The target was an S1 RNA binding family protein from Amycolatopsis thermoflava.

Target sequence (residues unprefixed): MSQYQVSQAVWRDFLAQHADGGVIAATVTRVLPFGALVELPPGVPGLLSRPAWTAEAEAGERVEVRIASLDVENRRVSVVPA

Starting antibody Fv (heavy chain H:, light chain L:, each numbered sequentially): VH: EVQLQQSGPELVKPGASVKMSCKASGYTFNLNVSHWVKQKPGQGLEWIGYIILGVDVTKYNEKFKGKATLTSDKSSSTAYMELSSLTSEDSAVYYCARGINLEYWGQGTLVTVSA VL: DIVMTQSPATLSVTPGDRVSLSCRASQSVGKDFHWYRQKSHESPRLLIKYANTLMSGIPSRFSGSGSGSDFTLSINSVEPEDVGVYYCQNSAVNPRTFGSGTKLEIK

In silico complex, binder last:
Amino acid sequence: MSQYQVSQAVWRDFLAQHADGGVIAATVTRVLPFGALVELPPGVPGLLSRPAWTAEAEAGERVEVRIASLDVENRRVSVVPA
Amino acid sequence: EVQLQQSGPELVKPGASVKMSCKASGYTFNLNVSHWVKQKPGQGLEWIGYIILGVDVTKYNEKFKGKATLTSDKSSSTAYMELSSLTSEDSAVYYCARGINLEYWGQGTLVTVSA
Amino acid sequence: DIVMTQSPATLSVTPGDRVSLSCRASQSVGKDFHWYRQKSHESPRLLIKYANTLMSGIPSRFSGSGSGSDFTLSINSVEPEDVGVYYCQNSAVNPRTFGSGTKLEIK
């Protein structure tokens, strides 16, 4: 799992594909007390927060999500279960 | 409290251009997507397109390509739309709406095209 | 473009009535479908996103159902403040398209 910002090119490509919404297959990278960190293709970090997410999950698990908000400054997203 | 303030009404002649603005105040991460929507008097809603502030990724309804141009100023949280080569068919209220699912709406900018 | 067909065009009701507004998409939009209301002299307001998720601050008498191409907005006990024009919207395929609206009015 990456804690670095993705490149501008990766971020723009991600936005061109997904900023309209829709369901994205993400992978849990780290489980936290307040949610989970996930990775959205092609490597964009996301946060899946409680209370929107109540299921138990493990790192490496695939989850289907929708983008809830965009953090343009840090090139990351918040997500909710699909 | 998110508030969207759009620029004031415009009375313009055919063939001219007009540029309107939409400034957001308040805080939420979901303000970076700015949509624009047209509503002719007594009629329904027509999606023009969106811009993502800060990265300037845009999408347009094909119907409005060449008519509308979307730009932004991230530092002031302001989105802009310019309409070119105006005709009477462009007379409408133009709304900005912020958020992936058009969660927040401005008050609208009335554009009247009159010879 | 996906055509969103709303019915009825106008709905006149008495306070307390249960009402249903219909919207049909010309092709499947899954759950990428939303409902807005526009009161007289106001901007549109998002009521329900993704077919059935009620927005914060919207009264619980409002609900949405459907998936694919057939969608319904229900109000289980209409109040006078519910008057306005209701629009459905596709976000599955660009361009995003709206229905022509259902005008809800009180007799």

Binding was never measured, and all structures and outcomes were computational predictions.

The first variant was H:N32G+H:I52Y+H:V55P. H:N32 had hydrogen-bonded to the L70 backbone, H:I52 had packed against L15 and L70, and the H:V55 backbone had hydrogen-bonded to R12. If these mutations were adopted, the prediction indicated, the parent would remain by far the better binder. No reliable complex emerged, perhaps because tyrosine crowded the leucines or proline distorted CDR-H2.

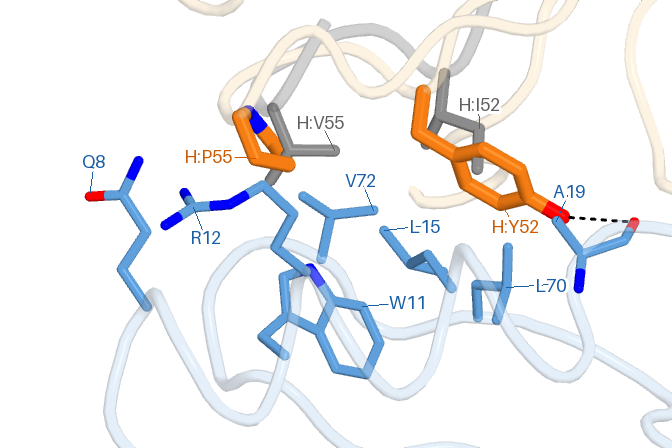
H:I52Y and H:V55P near R12, L15 and L70, with old side chains gray, new ones orange and target residues blue. Here and below, any dashes link polar atoms that lie close in one sampled model; the text counts only contacts that most of the models share.

H:N30D+H:N32L+L:T53Q changed H:N30, which grazed S69, the hydrogen-bonding H:N32, and L:T53, which had no stable contact. Versus the parent, this variant was predicted to be a much weaker binder. Its placement was uncertain; leucine may have been a poor fit beside the polar L70 backbone.

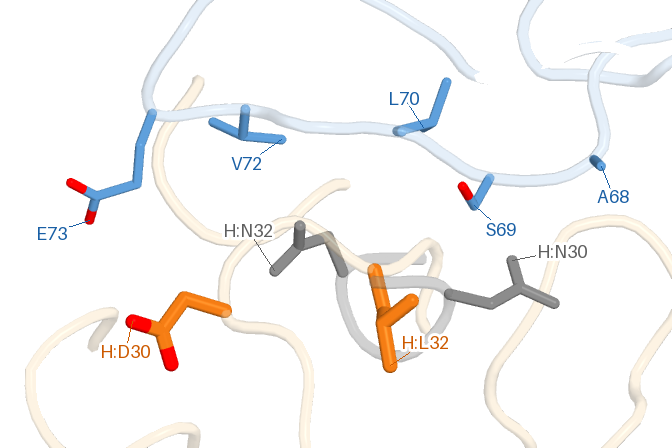
H:N32L and H:N30D near S69, L70 and V72, superimposed on the parent complex.

In H:F29W+L:Y50N+L:N94F, the original residues had packed against D71, packed against R66 and hydrogen-bonded to D20, respectively. The modelled interaction lost strength against the parent. H:W29 lay against A68, S69 and L70, but L:N50 only brushed R66, L:F94 made no lasting contact, and the H:N32 hydrogen bond disappeared. Reduced packing on R66 may have contributed.

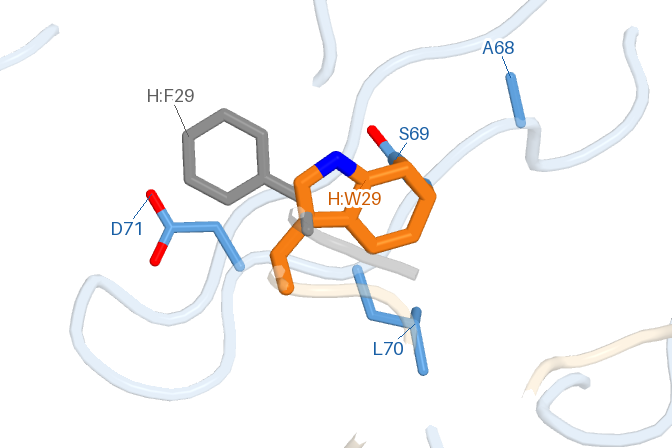
H:F29W beside A68, S69, L70 and D71.

H:Y50N+H:I52Y+H:V55L+L:N94D replaced two hydrogen-bond partners of D20 (H:Y50 and L:N94) and two residues resting on L15. Bearing these mutations, the binder was predicted to bind far less strongly. It had no well-defined position. Tyrosine at H:52 was again suspect, as was an aspartate near the like-charged D20.

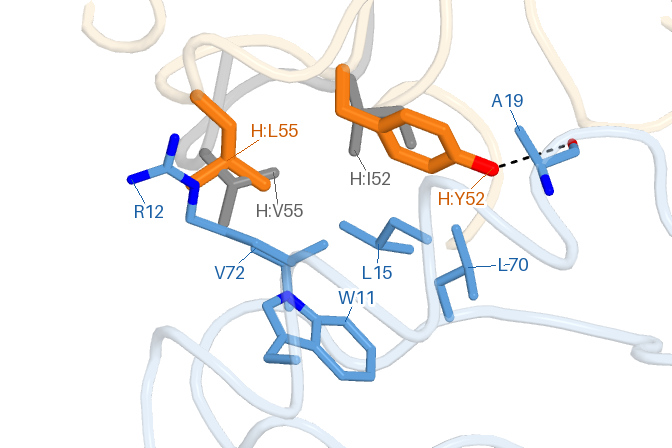
H:I52Y and H:V55L near R12, L15 and L70.

H:D56A+L:Y50Q+L:R96D altered a marginal contact with R12, the packing on R66, and an arginine that held D20 by a salt bridge and a backbone hydrogen bond. For this combination, the prediction was much looser binding. No dependable structure resulted, plausibly because charge reversal at L:96 turned attraction to D20 into repulsion.

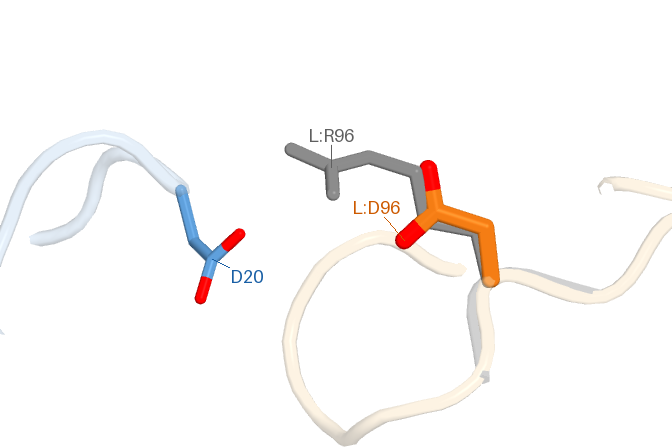
L:R96D beside D20, superimposed on the parent complex.

H:F29W+H:N32W+H:L53W+L:Y50F changed residues that had touched D71, L70 and V72, V72 (faintly), and R66, respectively. The computed outcome was a large loss of binding. The complex was unresolved, and three tryptophans may have been too bulky for the surface around L70 to V72.

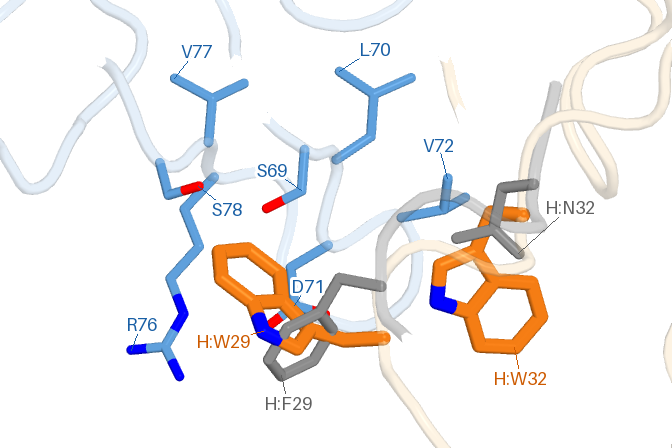
H:F29W and H:N32W near L70, D71 and V72.

H:F29Y+H:N30D+L:T53Q modified the contact with D71, the light touch on S69 and a non-contacting CDR-L2 position. If these mutations were made, the parent was expected to be roughly matched, so it was retained. H:Y29 skimmed S69 and L70, H:D30 packed against S69, and L:Q53 stayed clear. Tolerance of the latter two mutations implicated H:N32L in the second variant's loss.

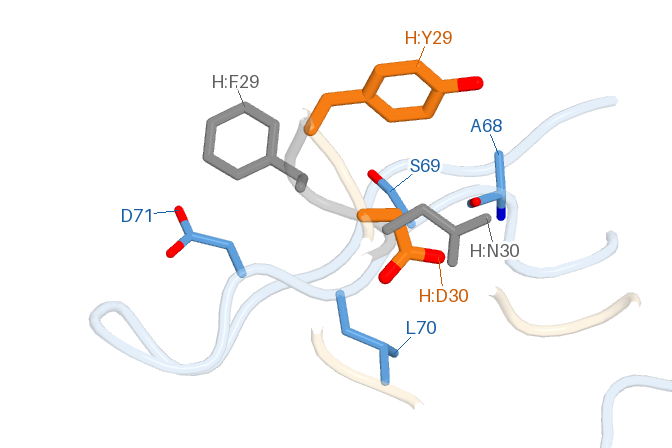
H:N30D and H:F29Y beside S69, L70 and D71.

In H:V33K+H:Y50K+H:D56Y, H:V33 had grazed L70, H:Y50 had packed against and hydrogen-bonded to D20, and H:D56 had grazed R12. Versus the parent, the variant was modelled as a far weaker binder. No convincing arrangement was found. A charge beside the hydrophobic L70 was one possible cause, though the mutations could not be separated.

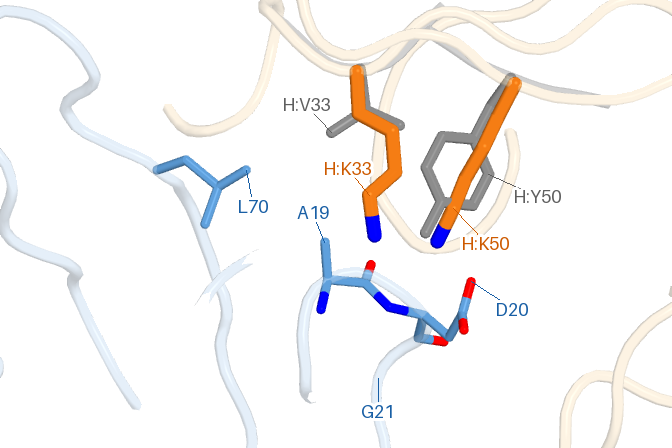
H:Y50K and H:V33K near D20 and L70, superimposed on the parent complex.

H:T58A+L:F33L+L:M55E+L:R96Y combined three positions lacking stable contacts with the arginine that paired with D20. The predicted interaction lost much of the parent's strength. The binder could not be placed reliably, probably because tyrosine could not supply the salt bridge, although indirect effects remained possible.

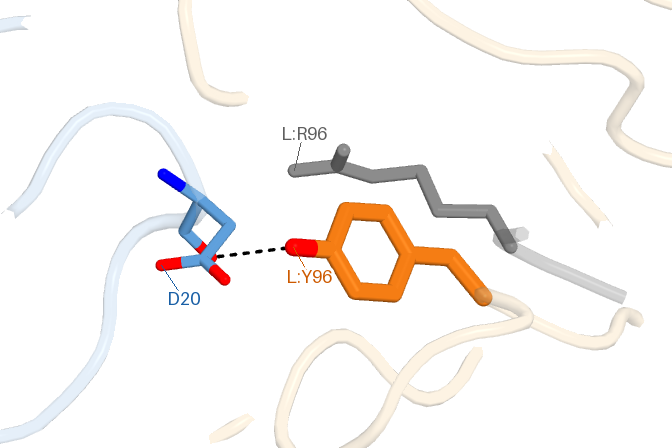
L:R96Y beside D20.

H:V33L+H:Y50K+H:I52M replaced residues that had met L70 (lightly), D20, and both L15 and L70, respectively. Bearing these mutations, the binder was expected to bind much less strongly. Its orientation was undetermined. Larger or longer side chains at H:33 and H:52 may have disturbed the fit around L70.

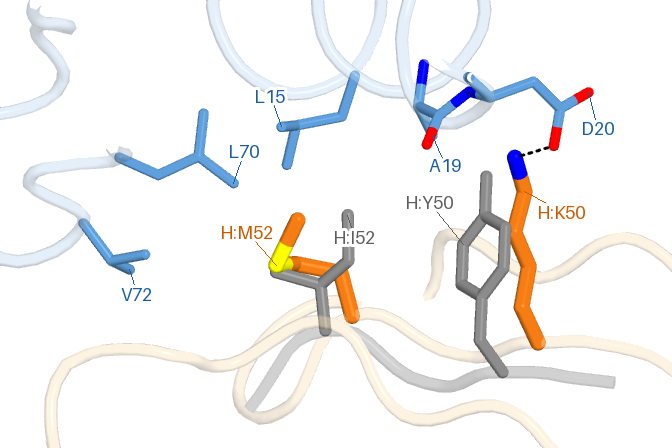
H:I52M and H:Y50K near L15, D20 and L70.

H:F29L+H:I52Y+H:K59H+L:R96N changed the residues packed on D71 and on the two leucines, along with both salt-bridge partners of D20. H:K59 had also hydrogen-bonded to the A16 backbone. Here the prediction was far looser binding. No credible complex formed, consistent with lost positive charge around D20 and crowding at H:52.

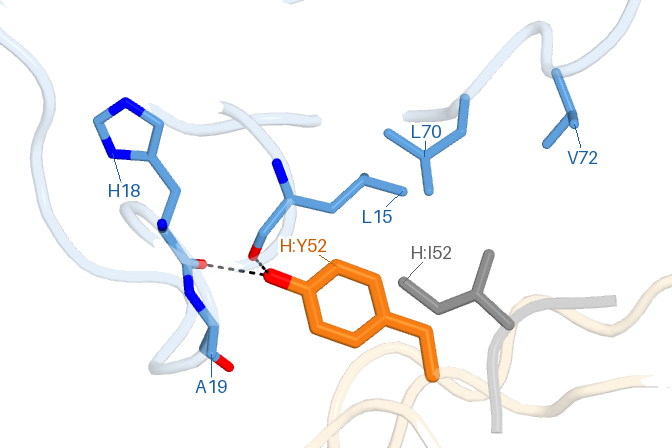
H:I52Y near L15, A19 and L70.

In H:F29Y+H:N30G+H:Y50L+L:Y50H, the original residues had contacted D71, S69 (weakly), D20 and R66, respectively. The computed outcome was no real change in binding, and the parent was kept. H:Y29 and H:G30 brushed S69, H:L50 packed on D20, and L:H50 packed on R66. The H:Y50 and H:N32 hydrogen bonds were lost, perhaps offset by new packing of H:I52 on A19 and H:K59 on D20.

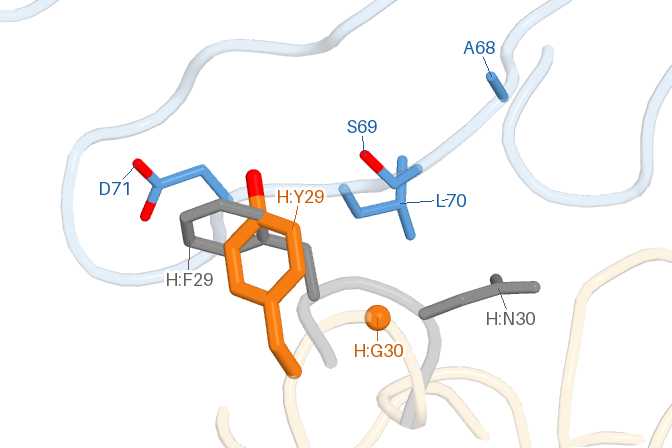
H:F29Y and H:N30G beside S69, L70 and D71.

H:L53K+H:K59H+L:N94D altered a slight contact with V72, a salt bridge to D20 and a hydrogen bond to D20. If these mutations were adopted, the parent was predicted to remain much the better binder. The binding mode was unclear. Swapping a lysine for a mostly neutral histidine while adding an aspartate probably made the surroundings of D20 too negative.

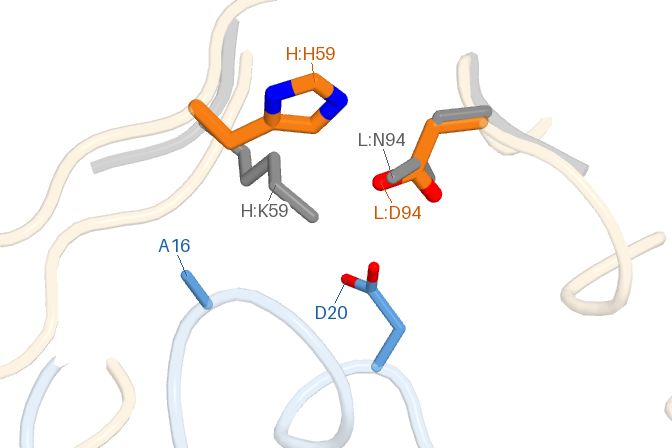
H:K59H and L:N94D near A16 and D20, superimposed on the parent complex.

In H:L31G+H:Y50K+H:N101L+L:K31Q, H:Y50 had hydrogen-bonded to D20, L:K31 had grazed R66, and the other two had made no stable contact. Versus the parent, this variant was predicted to be the stronger binder, and it became the new parent. H:K50 formed a salt bridge with D20 and a hydrogen bond to the A19 backbone, while the other mutated positions remained peripheral. H:V57 gained packing on A16, and L:Y50 a hydrogen bond to the G21 backbone. The H:N32 hydrogen bond and H:V55 packing on L15 were lost. Added charge at D20 was the likeliest benefit, but H:Y50K was never tested alone, and its earlier appearances, both with H:33 mutations, suggested that context mattered.

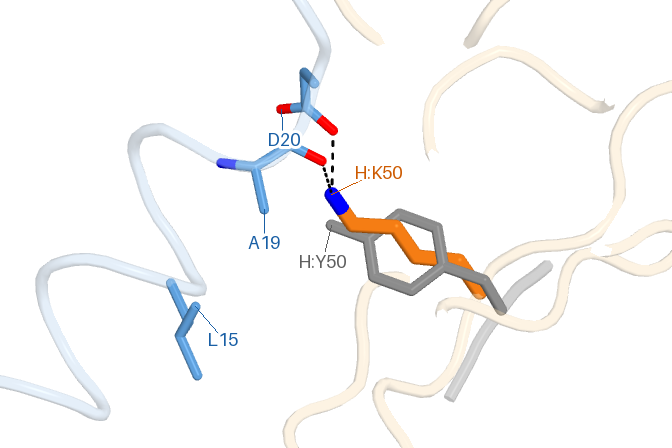
H:Y50K beside L15, A19 and D20.

L:Q31K+L:Y50I+L:N94H restored the lysine at a position grazing R66, replaced the tyrosine that engaged G21 and R66, and changed the asparagine hydrogen-bonded to D20. The modelled interaction gained strength over the parent, and the mutations were kept. L:I50 packed on R66 alone, L:K31 touched it only lightly, and L:H94 had no stable contact. With hydrogen bonds lost rather than gained, the contacts did not explain the improvement.

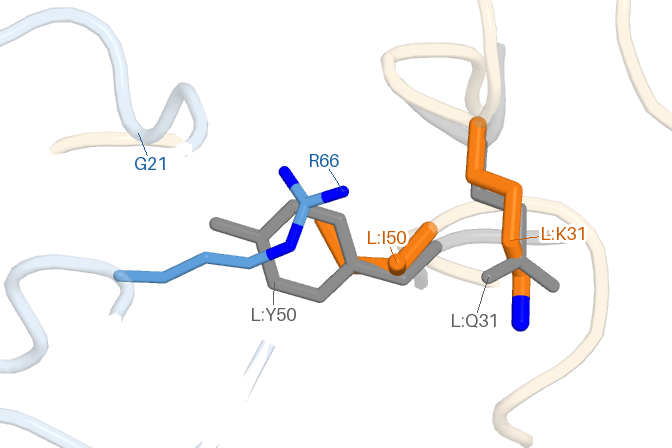
L:Y50I and L:Q31K near G21 and R66.

This variant was the best overall and was predicted to bind far better than the starting design, through a confidently modelled interface. It carried H:L31G+H:Y50K+H:N101L+L:Y50I+L:N94H.

Final sequence: VH: EVQLQQSGPELVKPGASVKMSCKASGYTFNGNVSHWVKQKPGQGLEWIGKIILGVDVTKYNEKFKGKATLTSDKSSSTAYMELSSLTSEDSAVYYCARGILLEYWGQGTLVTVSA VL: DIVMTQSPATLSVTPGDRVSLSCRASQSVGKDFHWYRQKSHESPRLLIKIANTLMSGIPSRFSGSGSGSDFTLSINSVEPEDVGVYYCQNSAVHPRTFGSGTKLEIK

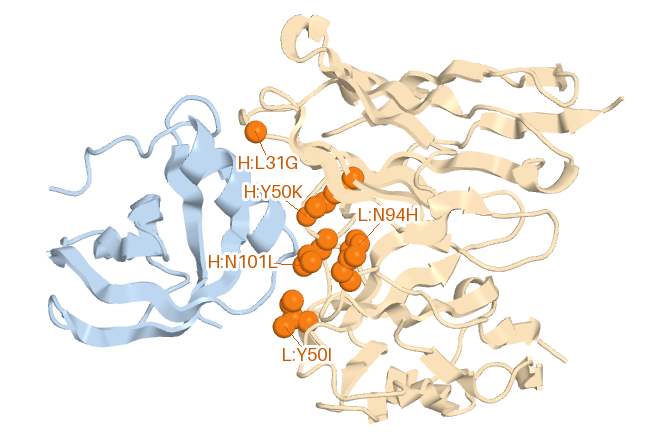
The final complex, with the target pale blue, the binder pale orange and side chains differing from the start as orange spheres.

The predictions favored surrounding D20 with basic side chains: H:K50 and H:K59 formed salt bridges to it, and L:R96 hydrogen-bonded to its backbone. They also favored branched aliphatic residues on the neighboring hydrophobic surface, with H:I52 on L15 and L70, H:V57 on R12, L15 and A16, and H:I100 on D20, I67 and L70. R66 was met by the acidic L:D32 and the nonpolar L:I50, E73 by the basic H:K74, and R12 by the H:V55 backbone. The hydrogen bonds from H:N32 and L:N94 appeared dispensable. Although always tested in combination, the changes to avoid were removing the charge at H:59 or L:96, placing an acid at L:94, and replacing H:N32, H:V33 or H:I52 near L70, especially with bulkier residues.